# Fitting a minibinder to an HNH nuclease domain

A histidine sits on a strand of our target, an HNH nuclease domain-containing protein from a Puniceicoccaceae bacterium. Three more histidines lie close by, with lysines and arginines around them. Facing this site is a helical minibinder of 79 residues.

Target: MSELKRFPIKYIRDYIKKDYKLRDKCYICGSEKNLELHHLFSISQLFNEWCIKNKVIEIDTVEKITSLREKFAIDCKHSLDHHNLFTLCKAHHQRLHTIYGQRYSNHLAPKIKNWLDIQKEKHGK

Starting binder: MDLAEALYFFAYNGTDDEEAFVAYMRRRGYSRRRARRVYRRFSREFRRLYEDYGIPDDAFYEDMEDEAEALIERYRAAQ

Backbone model:
Amino acid sequence: MSELKRFPIKYIRDYIKKDYKLRDKCYICGSEKNLELHHLFSISQLFNEWCIKNKVIEIDTVEKITSLREKFAIDCKHSLDHHNLFTLCKAHHQRLHTIYGQRYSNHLAPKIKNWLDIQKEKHGK
Amino acid sequence: MDLAEALYFFAYNGTDDEEAFVAYMRRRGYSRRRARRVYRRFSREFRRLYEDYGIPDDAFYEDMEDEAEALIERYRAAQ
Repeated sequence: MSELKRFPIKYIRDYIKKDYKLRDKCYICGSEKNLELHHLFSISQLFNEWCIKNKVIEIDTVEKITSLREKFAIDCKHSLDHHNLFTLCKAHHQRLHTIYGQRYSNHLAPKIKNWLDIQKEKHGK
Repeated sequence: MDLAEALYFFAYNGTDDEEAFVAYMRRRGYSRRRARRVYRRFSREFRRLYEDYGIPDDAFYEDMEDEAEALIERYRAAQ
């Protein structure tokens, strides 16, 4: 029996992001410094919604969360895919979250993608 | 400034610079001695969490926020 040592959501976030990579420049301004990875879709919101749909009630063991996170990753692959990840310098990443909120609702993702593209264009390509 | 604000400062700034933290706390009305005590109590816990997380991303910041909330709850429960 393997009890959880961390919050269940941390096991999910770690599993999903293990293959995520930073690009070498900010998507908006091309800066190479202080880079962070923006997730257009929150892993936490995707997992919470997925648990509701799949009637997952309690996650109390490492074995249980291990099987759940594999199915979750497959079921939500489109939203979790690298095309929904953007490398941003810290300044632009903070500005995004100042405008839209730290934990914005995932339904805002198309609007935020449009904002990212507008900012990139303003910086000359 | 209360304990919650100090813990969120650590979560979002990730500072391992004691002088920067002390200056921040003193601007909020804390004594130098109290600011150093808070820094030393929490810097090890947050440094360990930073070492556990790879790239800085939205998941990283969400993890830090969750840990800060858990620390606040533990302190309130110990009152």

All structures and binding outcomes here are computed, not measured. Each variant swaps one or more binder residues and is compared with the parent, the best design up to that point.

## 1. D58N

Is D58N a downgrade from the parent?

Result: Yes, a large predicted downgrade. The binder's D58, at the start of helix 4, hydrogen-bonds to the target's H38, H93 and H97 and to the backbone of L37 and H39. With asparagine, no reliable pose emerges. The two side chains are nearly the same size, so the site probably needs the carboxylate's charge and its two accepting oxygens.

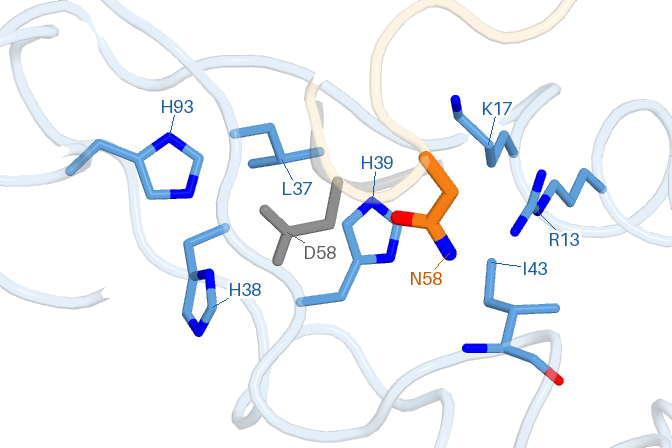
D58N near the target's H38, H39 and H93, with the old side chain in gray, the new one in orange and target residues in blue. In every panel, a dashed line is a polar contact in that particular model; a bond that most other predictions lack is treated as absent in the text.

## 2. E62W

What does E62W do to affinity?

Result: Predicted affinity falls sharply. E62, on binder helix 4, forms a salt bridge with the target's R13 and hydrogen bonds with S44 and, through backbone, R103. The variant cannot be placed with confidence. A bulky, neutral ring is probably a poor substitute for an acid between two arginines.

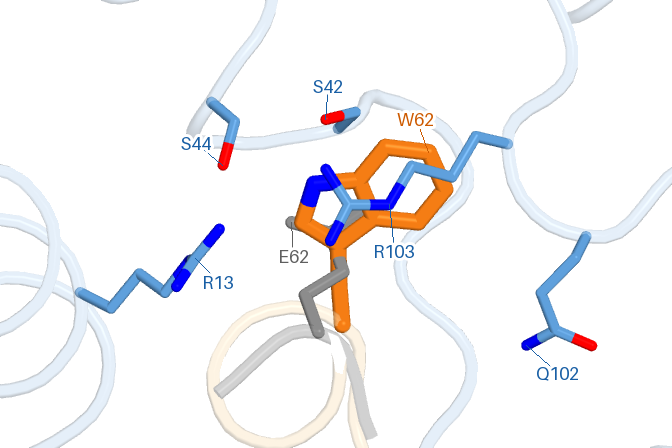
E62W laid onto the parent's pose, near the target's R13, S44 and R103.

## 3. D2E

What is the net effect of D2E on binding?

Result: Essentially none is predicted. Position 2, on binder helix 1, makes no lasting contact with the target as either acid. The parent stays.

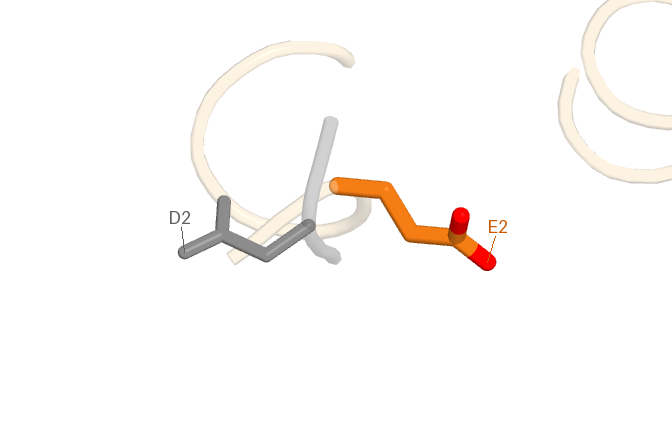
D2E, with no target residue close enough to draw.

## 4. E62K

Imagine the parent with only E62K changed. How does its affinity compare?

Result: Predicted affinity is lower, though the drop is smaller than with tryptophan. Again the pose is uncertain. Lysine gives up the salt bridge to the target's R13 and would bring positive charge toward R13 and R103, so the missing acid may be the shared problem.

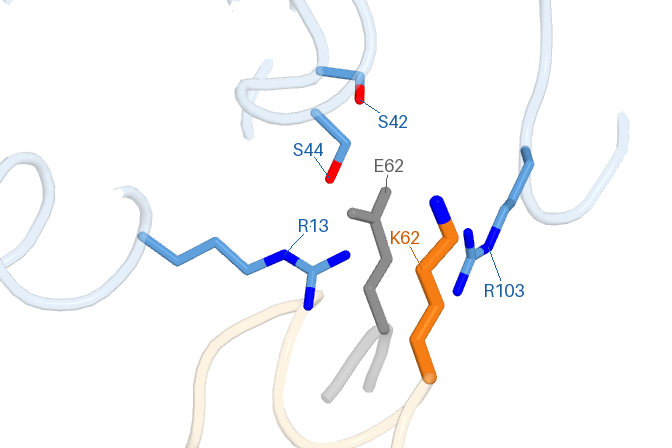
E62K laid onto the parent's pose, near the target's R13 and R103.

## 5. Y61E

If we swap in Y61E, does the binder hold on any differently?

Result: Yes, its predicted hold is far weaker. Y61, on binder helix 4, rests against the target's E36 and hydrogen-bonds to it. The variant finds no convincing pose, probably because it loses both ring and hydroxyl and sets one acid against another.

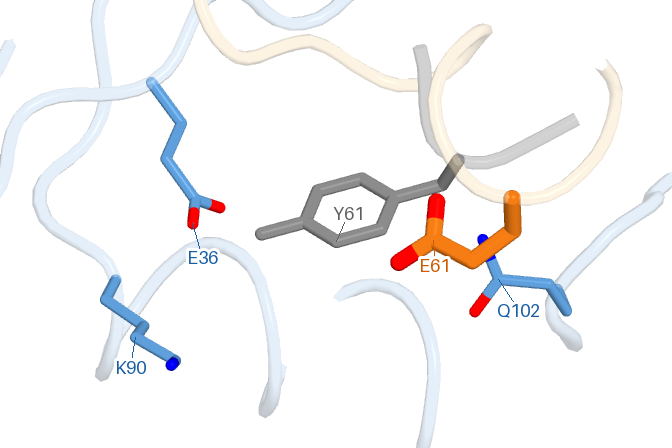
Y61E near the target's E36, K90 and Q102.

## 6. Y53A, D58R, Y61S and E67Y

Should we worry about making Y53A, D58R, Y61S and E67Y together?

Result: Yes, binding is predicted to worsen greatly. In the parent, Y53 on helix 3 leans on the target's K10, D58 engages the histidines, Y61 holds the target's E36, and E67 on helix 4 only grazes its F7. No dependable pose remains. The swaps at 58 and 61 are natural suspects, but their effects cannot be separated from the rest.

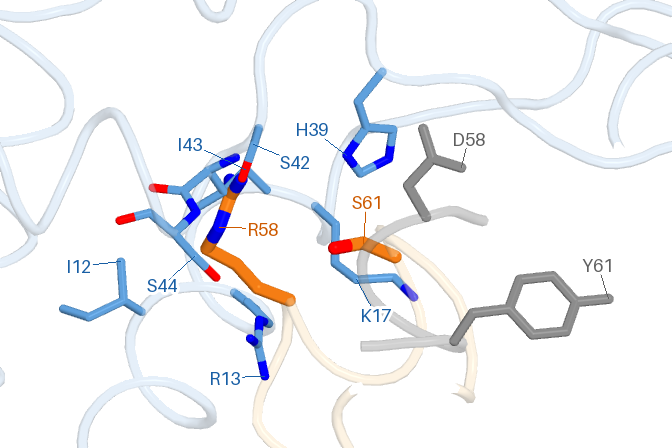
D58R and Y61S laid onto the parent's pose, with the target's R13, K17 and H39.

## 7. R48Q, I55F, Y61L and D66Q

Does combining R48Q, I55F, Y61L and D66Q count as a downgrade?

Result: Yes, a large predicted one, with no trustworthy pose. Removing R48 from binder helix 3 might ease repulsion from the target's R6. But the set also enlarges loop residue I55, which sits against the target's Y20 and L37, removes the Y61 hydroxyl, and neutralizes D66 on helix 4, which pairs with the target's R13 and R103. No single swap can be blamed.

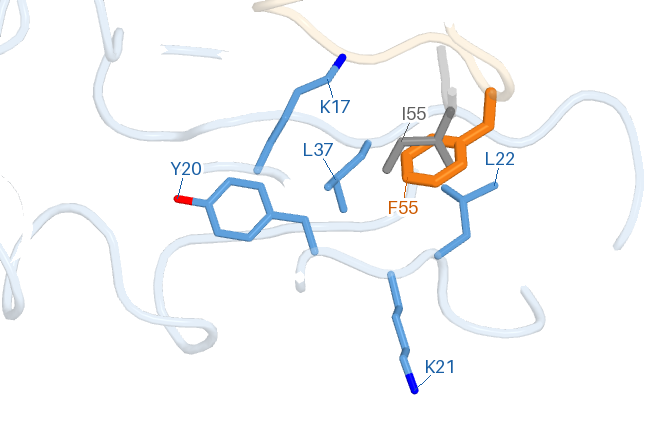
I55F near the target's Y20, L22 and L37.

## 8. D57Y

How does D57Y affect affinity?

Result: Predicted affinity drops steeply. D57, in the binder loop before helix 4, makes a salt bridge with the target's K17, hydrogen-bonds to H39 and touches L37. The tyrosine variant has no well-defined pose, which suggests that this spot suits a compact acid able to reach both lysine and histidine.

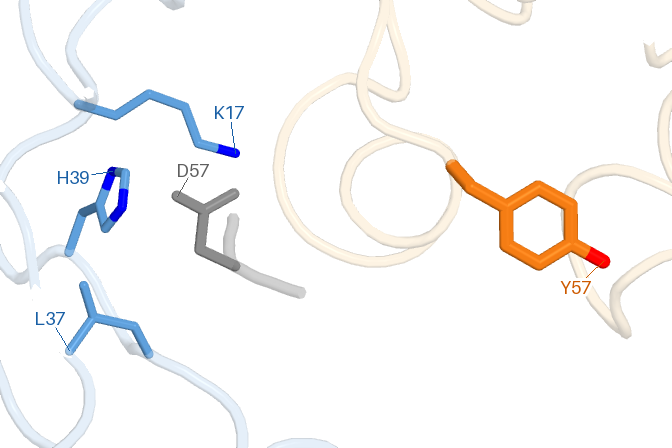
D57Y laid onto the parent's pose, near the target's K17, L37 and H39.

## 9. P56V

What is the net effect on binding of P56V?

Result: A predicted net gain. Both proline and valine at this loop position lie against the target's E36 and share a backbone hydrogen bond with L37. Elsewhere, the binder's E62 gains a hydrogen bond to the target's S42, while Y53 leaves the target's K10.

The local contacts don't explain the gain. Valine favors an extended backbone, which may suit a loop running alongside a target strand. This variant becomes the parent.

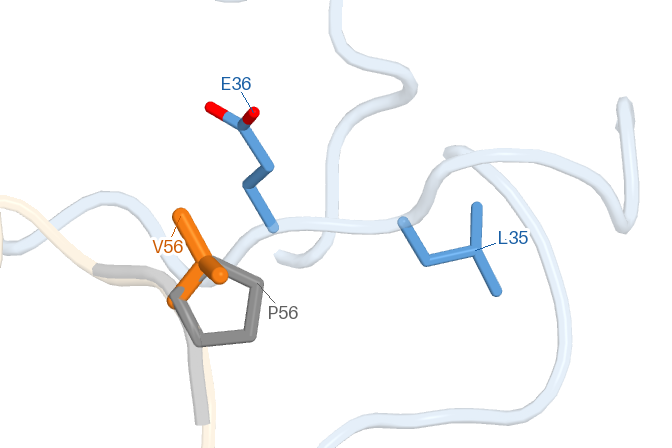
P56V beside the target's L35 and E36.

## 10. D58L

Picture the parent with just D58L. How does its affinity compare?

Result: Predicted affinity is far lower, and the pose is unresolved. Leucine's side chain cannot make any of the aspartate's hydrogen bonds to the target's H38, H93 and H97. Together with asparagine's showing, this points to a need for the carboxylate itself.

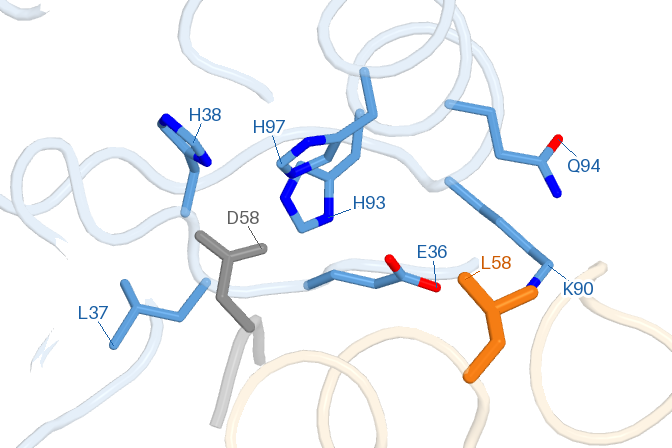
D58L laid onto the parent's pose, near the target's H38, H93 and H97.

## 11. E62Y

Does swapping in E62Y change the binder's hold?

Result: Yes, the predicted hold weakens greatly. In this parent, E62 pairs with the target's R13 and hydrogen-bonds to S42 and S44. Tyrosine offers a hydroxyl but yields no reliable pose. Like tryptophan and lysine, it lacks the negative charge this spot seems to favor.

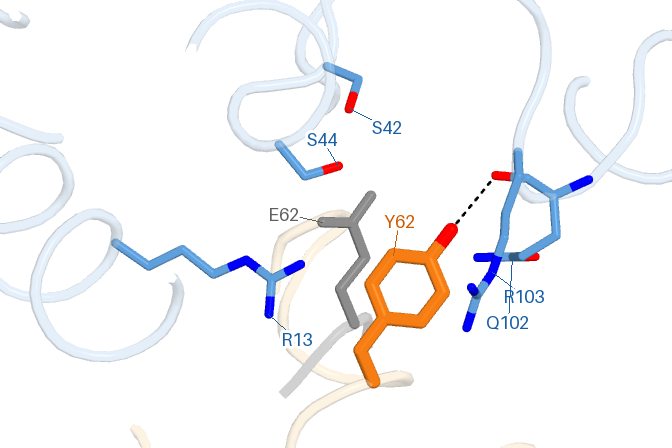
E62Y near the target's R13, S42, S44 and R103.

## 12. D57Q, E62I, D66S and E67F

Is there cause for concern in combining D57Q, E62I, D66S and E67F?

Result: Yes, predicted binding is much worse, with no clear pose. Four binder acids go at once. D57, E62 and D66 supply salt bridges to the target's K17, R13 and R103, while E67 merely brushes its R6 and F7. Losing so much charge opposite a basic surface is a plausible cause, though each swap's share is unknown.

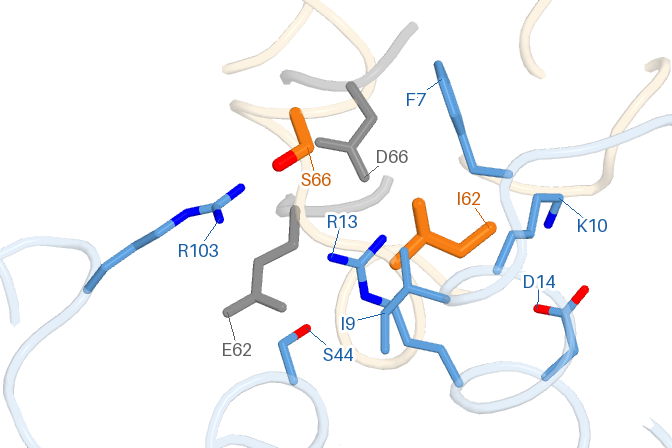
E62I and D66S laid onto the parent's pose, near the target's F7, R13 and R103.

## 13. Y12Q

Should Y12Q be considered a downgrade?

Result: No, it is a predicted upgrade. Y12, on binder helix 1, lies against the target's Q102 and makes a backbone hydrogen bond with K90. Glutamine only skims the target's Q94 and Q102.

Other contacts shift. The binder's Y50 now touches and hydrogen-bonds to the target's E36, and Y61 reaches the target's H97. Meanwhile I55 and D58 lose backbone hydrogen bonds to the target's K17 and L37, respectively, and D57 packs less against K17. Removing the ring may let the binder settle at a better angle. This variant becomes the parent.

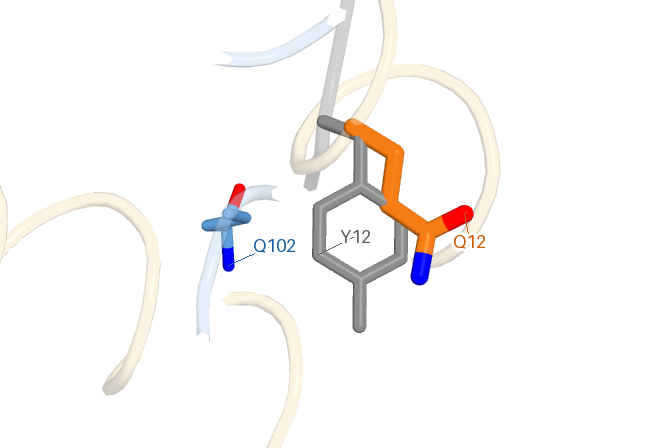
Y12Q near the target's Q102, with the old binder laid onto the new pose.

## 14. Q12Y, T15V, V38I and V56P

What do Q12Y, T15V, V38I and V56P together do to affinity?

Result: Predicted affinity decreases. The binder's Y12 returns to the target's Q102, and P56 keeps the same contacts as valine. T15V, in a loop, drops a glancing touch with the target's K90, and V38I on helix 3 makes no stable contact. Y50 and Y53 lose their hydrogen bonds to the target's E36 and K17, although some earlier contacts return. Undoing two favorable swaps probably accounts for the loss, but the other two may contribute.

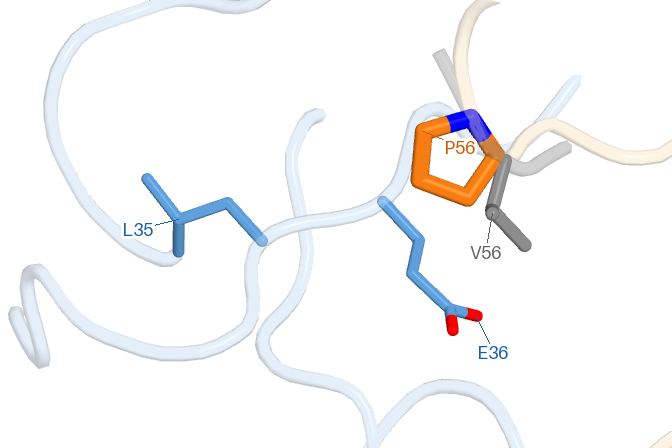
V56P beside the target's L35 and E36.

## 15. I55L

What is the net effect of I55L on binding?

Result: A predicted net loss. The binder's I55 nestles against the target's L22 and L37, and leucine extends this to Y20 and K21. D58 regains contacts with the target's L37 and H39, while Y61 slips off its H97. The contacts don't explain the loss, and touching more of the target is no guarantee of a better prediction.

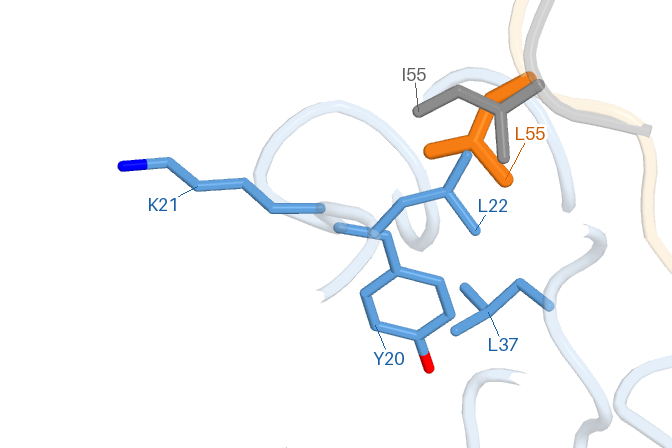
I55L among the target's Y20, K21, L22 and L37.

## 16. A59E

Suppose only A59E is changed. How does affinity compare with the parent's?

Result: Predicted affinity is roughly unchanged. A59, on binder helix 4, touches the target's R13. Glutamate adds salt bridges to R13 and K17 and contact with H39. However, the binder's E62 loses its hydrogen bonds to the target's S42 and S44, and Y61 leaves the target's Q102. Gains and losses may cancel, and the parent stays.

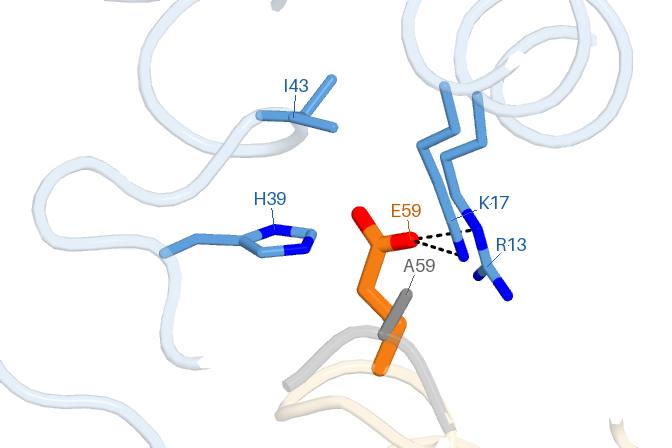
A59E near the target's R13, K17 and H39.

## 17. E51D

With E51D swapped in, does the binder hold on differently?

Result: Yes, its predicted hold is weaker. Neither acid at this helix 3 position keeps a contact with the target. Yet the neighboring Y50 and Y53 lose their hydrogen bonds to the target's E36 and K17, while D52 gains a salt bridge to its R6, and I55 and D57 regain contacts with K17. Aspartate is a poorer helix former than glutamate, so it may unsettle this stretch.

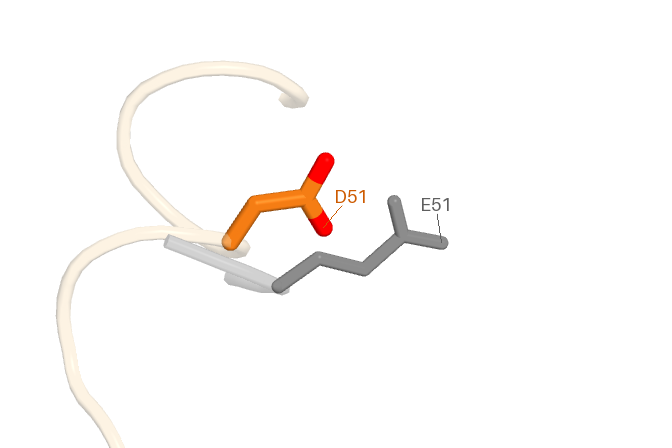
E51D, with the old binder laid onto the new pose and no target residue close enough to draw.

## 18. E5I, E19D, I55L and A59E

Should we worry about combining E5I, E19D, I55L and A59E?

Result: No, binding is predicted to improve. Positions 5 and 19, on binder helices 1 and 2, have no lasting target contact before or after. L55 sits against the target's K21, L22 and L37. E59 pairs with the target's R13 and K17, while E62 gives up its bonds to R13, S42 and S44.

On their own, I55L loses ground and A59E is neutral, so the gain may come from the combination or indirectly from the two other swaps. The contacts cannot settle this. All four are kept.

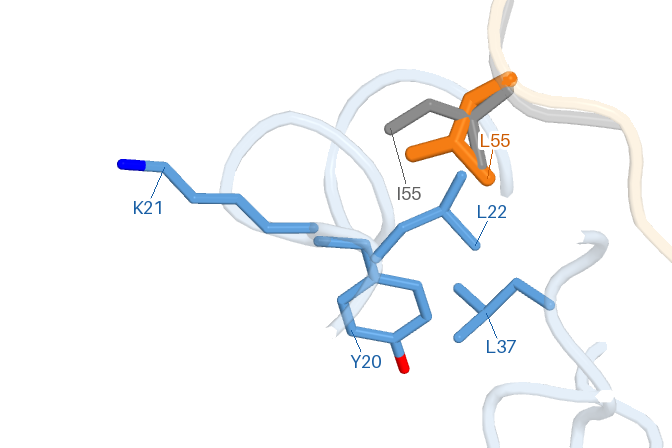
I55L beside the target's Y20, K21, L22 and L37.

## What this target wants

Variant 18 is the best design overall, carrying E5I, Y12Q, E19D, I55L, P56V and A59E. Its modelled interface is confident, and it is predicted to bind far better than the starting design.

Final binder: MDLAIALYFFAQNGTDDEDAFVAYMRRRGYSRRRARRVYRRFSREFRRLYEDYGLVDDEFYEDMEDEAEALIERYRAAQ

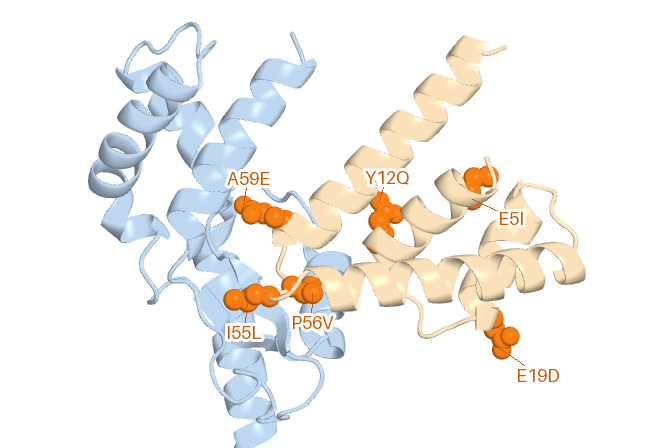
The final complex, with the target in pale blue, the binder in pale orange and side chains that differ from the start as orange spheres.

The predictions favor an acidic loop and helix 4. The binder's D58 supplies a carboxylate to the target's H38, H93 and H97, and D57 serves its K17 and H39. Glutamate is preferred at binder position 62, beside the target's R103. Further binder acids at 59, 63, 65 and 66 pair with the target's R13, K17 or R103, though adding E59 alone brings no predicted gain.

The target's E36 is best met by the binder's tyrosines at 50 and 61, while Y53 hydrogen-bonds to the target's K17. Along the target's strand, the predictions favor an aliphatic side chain at binder position 55, with leucine's value depending on context, and valine over proline at 56. At binder position 12, they prefer glutamine to tyrosine.

The predictions argue against removing the acids at binder positions 57, 58 and 62, putting an acid at 61, or shortening E51 to aspartate.